The site on this PAS domain-containing protein from Paracoccaceae posed a problem of mixed chemistry. Its helices exposed valine, leucine and alanine side chains, bordered by aspartates and arginines. A binder had to cover the nonpolar surface while accommodating charges of both signs around it.

Target sequence: MGKYGNADDVIDLIAASLVPGRPDVTRHLFNAVGARAPDVVWSPNDAELRNPLLRQFAEICSKYHDENGNISANAIRLEDFGGLTDWIMLIDVLDQGQDFRYTFYGPEIADYYGQDMTGQRTSEFGGHISTFFGGLYKAIMRRGETAYSEHEPPQNVFVRVWQRLIIPLVDENDSVIRFIALNVPENELRTGLEFMVDPVMVLTDSRKIVYTNRAAMVLFSMTRPPRGAQFEEVTDIGFETELSLTEMLSQHRVDDTVQLVVRGAMVERLVMTVSAAQHRNAAFYVVVLRIIGS

Starting minibinder, 78 residues: MSEEFKEDLKNFPKEDKEELMEKTGENISRLVNELKEILKNDEISEDDDEEIKEKIVRIVEDLEMQLRAWNILKRLFG

Computed backbone of the complex, before any changes:
């Protein structure tokens, strides 16, 4: 009876582990499921905020500090954040910290995950990362401090880590009732791919596009990255073999590299090189296209 | 709900179960010692009553969290 009507026991274990700054319980819980526990830093300094967007966000937030060093939930104005708003989340505390609700979910974050979470409660999410953040939000309520976390994304998100800076917002009694957070991806891999002269796309194992470099956008006359679209729906490529990309991928193991000759809408022939790689227990396919002369 | 965590907790190696209980116990002991130091300290004065009261409340609330974690672990590990 109480188990099914009460707070998630695992969320409470995580919160209790994070409050003293000794995350060994959280680390063991994640290790048991083959996942890496997120890292947490309480009251981070500038060196610990290595992404300059995080430092910019913190600086803007610092302008709202009252004489006690707290930030009133009613003082925050999203207009002050400019383009950072695309990466901001607002989270309301519900039921004295028994649950939390996203009341603003930055459109760039929504684009990466394929869903706008605005209006949803953390208890409605599944998975280890959502459970972790439920615990972290509880721990932030207890400590009343800014927290910085790094976490690996769920499978099928092509980001090395997410960097999240979470700042508690208080009511007139200095009780934490809301959070404002900046959640930004670390993209060193994408930076390298962006400057390649060859068109490059990265696909999930179901051939959904998760990254397209500038050269590929030019090749296919794309005005914006086609994230989440099926490769076949946005490219105009005919294969010169009997096997389709789907059939080739289903027959090859991760770590295989294959070359296919295909016909492109803009050129007679291309060589498509597909390399499969394992990343955080998910297969990704890196597709490189090169024009071959007739 | 994190049912997959609960199922995995049932299969934790004995050393990991003991370590989880030990670390939670260490947190409880630390908080009890912090509370004892506040109550023994002659620095508690009428001018600081509200600040000291708030600190004591915070420690008690943190103790409640650790005791809840202890009871959860005890129930899950038997």
């Amino acid at each position: 009876m109480g188990k099914y009507g009460n707070a998630d026991d695992v969320i409470d274990l995580i919160a209790a582990s994070l409050v003293p700054g000794r995350p060994d319980v959280t680390r063991h819980l994640f290790n048991a499921v083959g996942a890496r526990a997120p890292d947490v830093v309480w009251s981070p300094n500038d060196a610990e905020l290595r992404n300059p967007l995080l430092r910019q966000f913190a600086e803007i937030c610092s302008k709202y500090h009252d004489e006690n060093g707290n930030i009133s939930a009613n003082a925050i104005r999203l207009e002050d954040f400019g383009g950072l708003t695309d990466w901001i989340m607002l989270i309301d505390v519900l039921d004295q910290g028994q649950d939390f609700r996203y009341t603003f979910y930055g459109p760039e974050i929504a684009d990466y995950y394929g869903q706008d979470m605005t209006g949803q409660r953390t208890s409605e999410f599944g998975g280890h990362i959502s459970t972790f953040f439920g615990g972290l939000y509880k721990a932030i309520m207890r400590r009343g401090e800014t927290a910085y976390s790094e976490h690996e994304p769920p499978q099928n998100v092509f980001v090395r880590v997410w960097q999240r800076l979470i700042i508690p917002l208080v009511d007139e009694n200095d009780s934490v009732i809301r959070f404002i957070a900046l959640n930004v991806p670390e993209n060193e891999l994408r930076t390298g791919l962006e400057f390649m002269v060859d068109p490059v796309m990265v696909l999930t194992d179901s051939r959904k596009i998760v990254y397209t470099n500038r050269a590929a956008m030019v090749l296919f006359s794309m005005t914006r990255p086609p994230r989440g679209a099926q490769f076949e729906e946005v490219t105009d490529i005919g294969f010169e073999t009997e096997l389709s990309l789907t059939e080739m991928l289903s027959q090859h193991r991760v770590d295989d590299t294959v070359q296919l000759v295909v016909r492109g809408a803009m050129v007679e022939r291309l060589v498509m090189t597909v390399s499969a790689a394992q990343h955080r227990n998910a297969a990704f396919y890196v597709v490189v296209l090169r024009i071959i002369g007739s | 709900m994190s049912e997959e965590f609960k199922e995995d907790l049932k299969n934790f190696p004995k050393e990991d179960k003991e370590e989880l209980m030990e670390k939670t116990g260490e947190n409880i002991s630390r908080l009890v010692n912090e509370l004892k130091e506040i109550l023994k300290n002659d620095e508690i004065s009428e001018d600081d009553d509200e600040e000291i009261k708030e600190k004591i409340v915070r420690i008690v609330e943190d103790l409640e969290m650790q005791l809840r974690a202890w009871n959860i672990l005890k129930r899950l590990f038997g």

All structures and binding effects described here were predicted by computation, and none was measured.

## Mutant 1: positions 26 and 61

Binder glutamate 26 and glutamate 61 were both changed to histidine. Glu26 had no consistent target contact, while Glu61 formed a salt bridge with target Arg142. The mutant ranked lower than the starting design, which remained the parent. No reliable bound arrangement emerged. Losing the charge opposite Arg142 was a plausible cause, but neither substitution was tested alone.

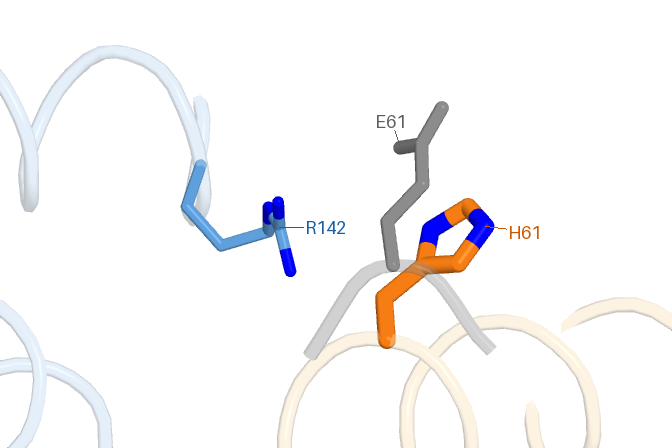
Glutamate 61 to histidine beside target Arg142, with the old side chain gray, the new one orange and target residues blue. Throughout, dashed lines are the polar contacts of just the one model drawn; the text counts only contacts that most of the models share.

## Mutant 2: position 6

The substitution was lysine 6 to isoleucine, in the binder's first helix, where the lysine grazed target Asp9 and Val10. It was predicted to be beneficial and was carried forward. Ile6 settled against Val10, probably a better partner for a branched hydrocarbon than for a flexible, charged chain. Nearby, binder Ser2 shifted from target Val10 to Ala7 and lost a hydrogen bond to Asp8.

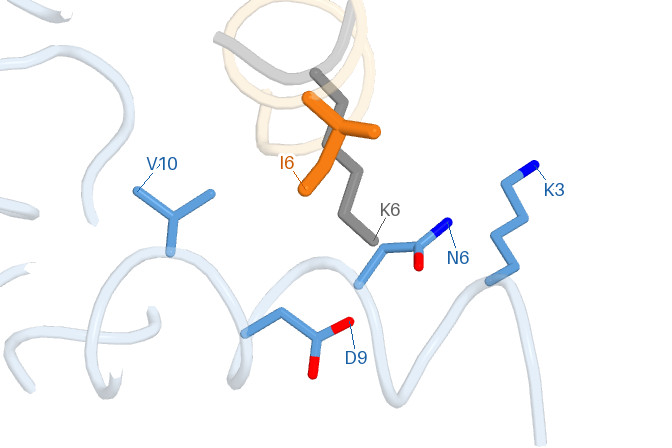
Lysine 6 to isoleucine, with target Lys3, Asn6, Asp9 and Val10.

## Mutant 3: positions 23 and 58

Lysine 23 to glycine was combined with arginine 58 to serine. Lys23, in the second helix, brushed target Asp24, and Arg58, in the third, made a backbone hydrogen bond with target Arg142. The pair came out ahead in the prediction, and both entered the parent. Gly23 lay lightly against target Arg22, while Ser58 kept the backbone bond and added another hydrogen bond to Arg142. Removing positive charge near target arginines may have helped, though the two contributions could not be separated.

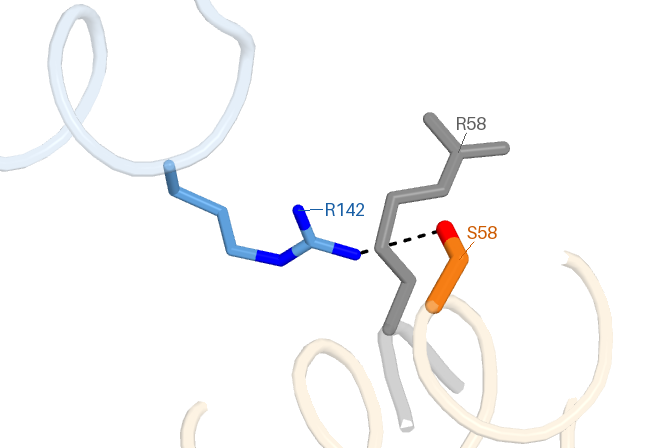
Arginine 58 to serine, with target Arg142.

## Mutant 4: position 1

Methionine 1, which rested on target loop residues Gly127 and His128, was changed to glutamate. The ranking hardly moved, and the parent was kept. Glu1 only skimmed target Gly126 and Gly127, suggesting that packing at this terminus contributed little.

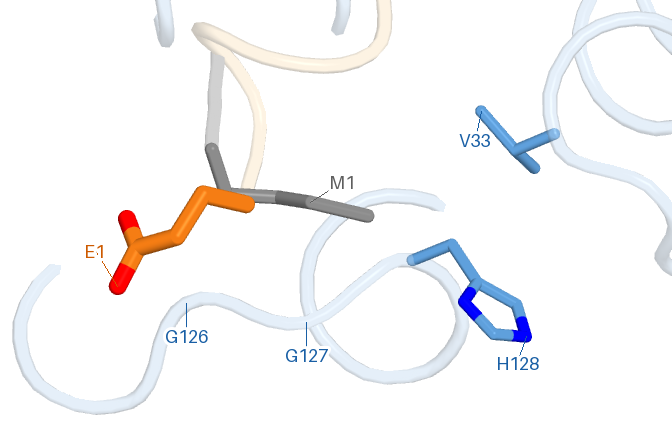
Methionine 1 to glutamate, with target Val33, Gly126, Gly127 and His128.

## Mutant 5: position 16

Aspartate 16 to asparagine altered a second-helix residue lying against target His28. The substitution was predicted to be neutral and was not retained. Asn16 held the same contact, which apparently did not depend on a negative charge.

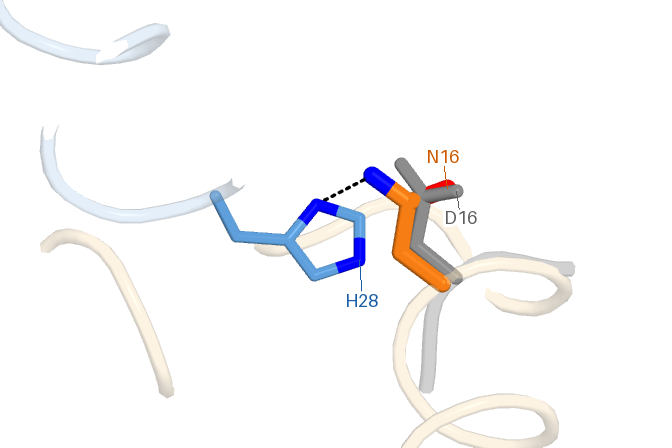
Aspartate 16 to asparagine, with target His28.

## Mutant 6: position 12

Phenylalanine 12, a binder loop residue touching target His28 and Ala32, became asparagine. This mutant ranked about level with the parent, which stayed in place. Asn12 made no lasting target contact, so the ring's packing seemed dispensable.

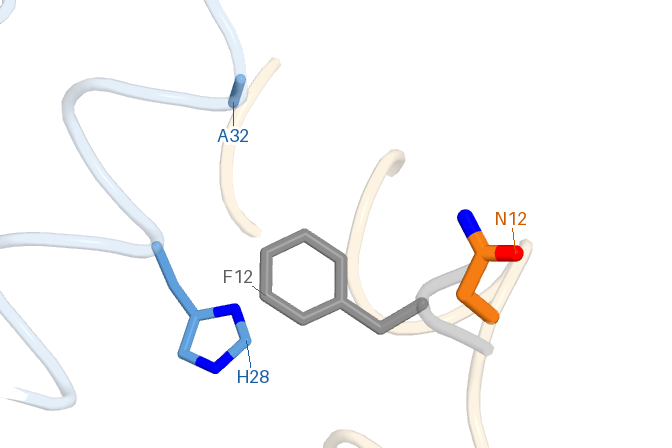
Phenylalanine 12 to asparagine, with target His28 and Ala32.

## Mutant 7: positions 68 and 75

The third helix received arginine 68 to tyrosine and arginine 75 to glutamate. Both arginines formed salt bridges with target Asp9, and Arg68 also paired with Asp12. The mutant scored below the parent and was dropped. Both new residues touched target Tyr4, and Tyr68 still lay against Asp12, but the salt bridges were gone. The added packing probably could not offset the poorer charge match with this acidic patch.

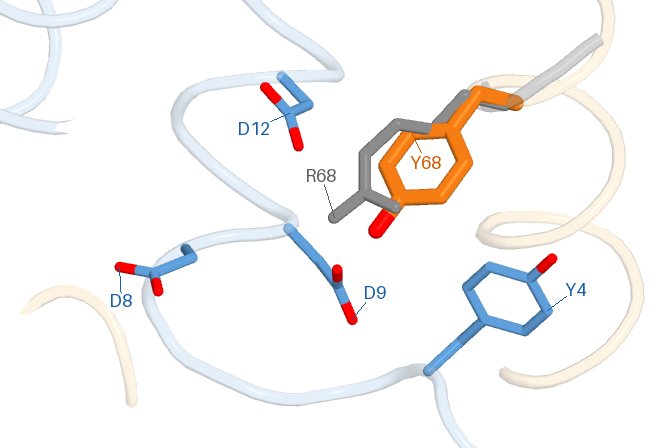
Arginine 68 to tyrosine, with target Tyr4, Asp8, Asp9 and Asp12.

## Mutant 8: position 5

In the first helix, phenylalanine 5 sat against target Val10 and Leu29 and was changed to isoleucine. The prediction was essentially a tie, leaving the parent unchanged. Ile5 reached the same residues, suggesting that an aliphatic side chain could serve as well as a ring.

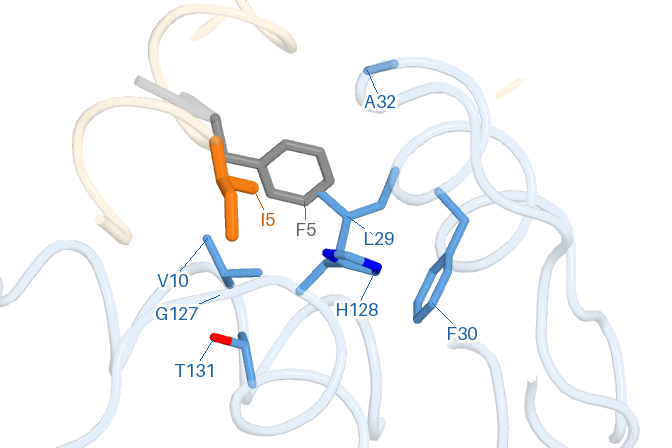
Phenylalanine 5 to isoleucine, with target residues including Val10, Leu29, Phe30 and His128.

## Mutant 9: positions 9 and 72

Leucine 9 to aspartate was paired with isoleucine 72 to tyrosine. Leu9, in the first helix, contacted target Leu29, and Ile72, in the third, contacted target Asp9 and Leu13. The mutant ranked far worse and was discarded. It could not be placed on the target with confidence, so its contacts were unknown. A carboxylate beside nonpolar Leu29, crowding by the tyrosine, or both might have been responsible.

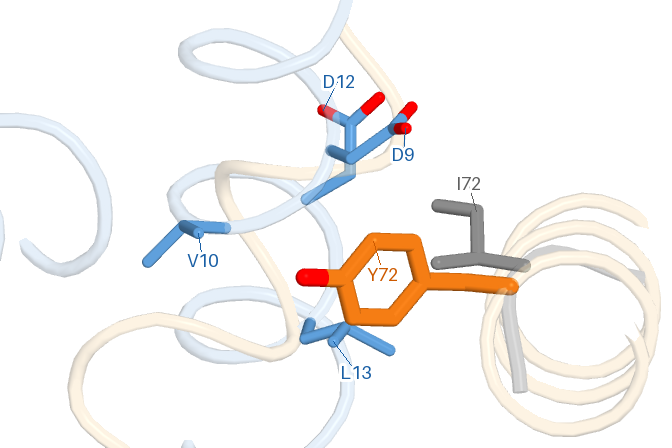
Isoleucine 72 to tyrosine, overlaid on the parent's pose, with target Asp9, Val10, Asp12 and Leu13.

## Mutant 10: position 27

Asparagine 27 to aspartate changed a second-helix residue resting on target Pro20. It scored above the parent and replaced it. Asp27 kept the proline contact and formed a salt bridge with target Arg22, which also gained hydrogen bonds from binder Thr24 and Gln66. This polar network around the loop arginine was the likely source of the advantage.

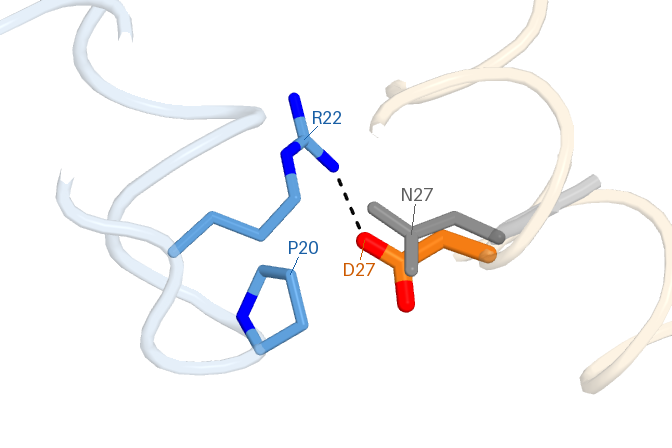
Asparagine 27 to aspartate, with target Pro20 and Arg22.

## Mutant 11: positions 5 and 72

Phenylalanine 5 to tryptophan came with isoleucine 72 to asparagine. In this parent, Phe5 touched target Val10, Val25, His28 and Leu29, while Ile72 touched Asp9 and Leu13. The pair came out far behind in the prediction, and neither was kept. Trp5 lay against target Leu29, Val33, Gly127 and His128, and Asn72 retained the isoleucine's neighbors. A polar amide may have suited Leu13 poorly, although the tryptophan's move away from Val10 could also have mattered.

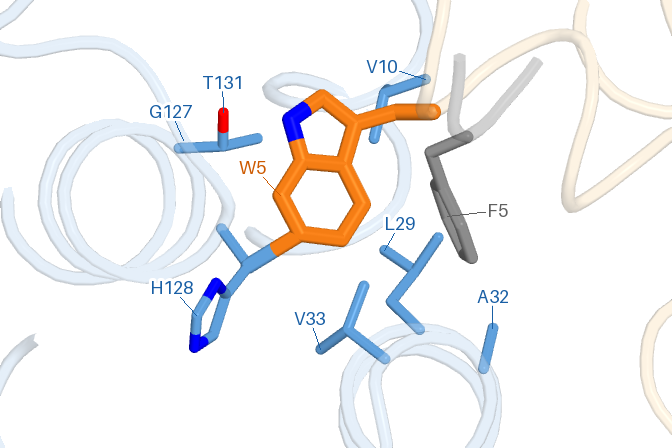
Phenylalanine 5 to tryptophan, with target residues including Val10, Leu29, Val33 and His128.

## Mutant 12: positions 5 and 75

Here phenylalanine 5 to tryptophan accompanied arginine 75 to leucine. Phe5 occupied the patch around target Val10 and Leu29, and Arg75 paired with target Asp9. Together they were predicted to be neutral, so the parent stood. Trp5 spread across target Val10, Leu29, Phe30, Val33, His128 and Thr131 and hydrogen-bonded to the Leu29 backbone. Leu75 touched target Tyr4 in place of the salt bridge. Either both substitutions were tolerated or their effects cancelled. This pointed tentatively to position 72 in mutant 11, and to position 68 or the charge reversal at 75 in mutant 7.

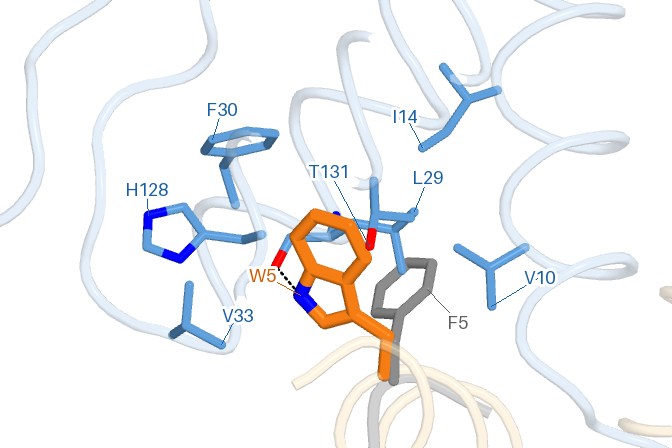
Phenylalanine 5 to tryptophan, with target residues including Val10, Leu29, Phe30 and Thr131.

## Mutant 13: position 27

Aspartate 27, which touched target Pro20 and paired with Arg22, was changed to serine. The mutant ranked alongside the parent, and Asp27 stayed. Ser27 hydrogen-bonded to Arg22, suggesting that a short polar side chain engaging this arginine was sufficient even without a charge.

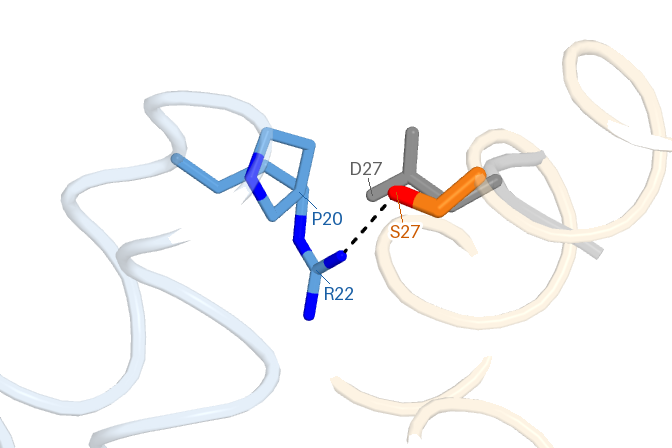
Aspartate 27 to serine, with target Pro20 and Arg22.

## Mutant 14: position 72

Isoleucine 72 to histidine replaced the side chain lying on target Asp9 and Leu13. It was predicted to be deleterious and was set aside. His72 kept those neighbors and hydrogen-bonded to target Asp9 and Asp12, while binder Arg68 lost its packing against Asp12. The new bonds apparently did not compensate for a more polar cover over Leu13 or for disturbing Arg68.

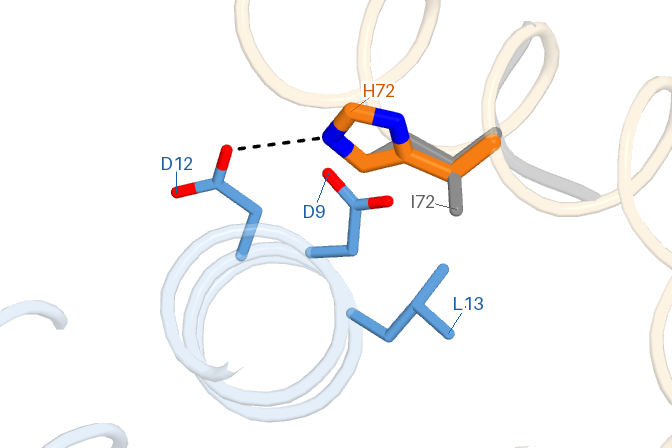
Isoleucine 72 to histidine, with target Asp9, Asp12 and Leu13.

## The design and its interface

Mutant 10 was the best overall, ranking far higher than the start, with a confidently predicted interface. It carried lysine 6 to isoleucine, lysine 23 to glycine, asparagine 27 to aspartate and arginine 58 to serine.

Final sequence: MSEEFIEDLKNFPKEDKEELMEGTGEDISRLVNELKEILKNDEISEDDDEEIKEKIVSIVEDLEMQLRAWNILKRLFG

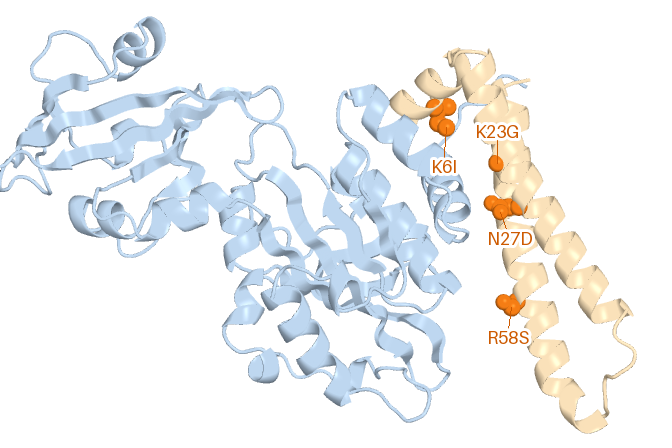
The final complex, with the target pale blue, the binder pale orange and side chains differing from the start as orange spheres.

The predictions favored nonpolar binder side chains over target Val10, Leu13 and Leu29: isoleucine at positions 6 and 72, and a hydrophobic residue at 5, where size mattered less. Around these, they favored aspartate or serine at 27 facing target Arg22. Paired substitutions gave less direct support for Arg68 opposite target Asp9 and Asp12, for Ser58 and Glu61 beside target Arg142, and for Gly23. Binder Leu20, Asp62, Met65, Gln66 and Leu73 also lined the interface but were never varied, whereas positions 1, 12 and 16 tolerated the changes tried.

The predictions disfavored every mutant with a more polar residue at 72, even one that added hydrogen bonds. With less certainty, they also argued against a charge at binder position 9 and against removing the charged partners at 61 and 68.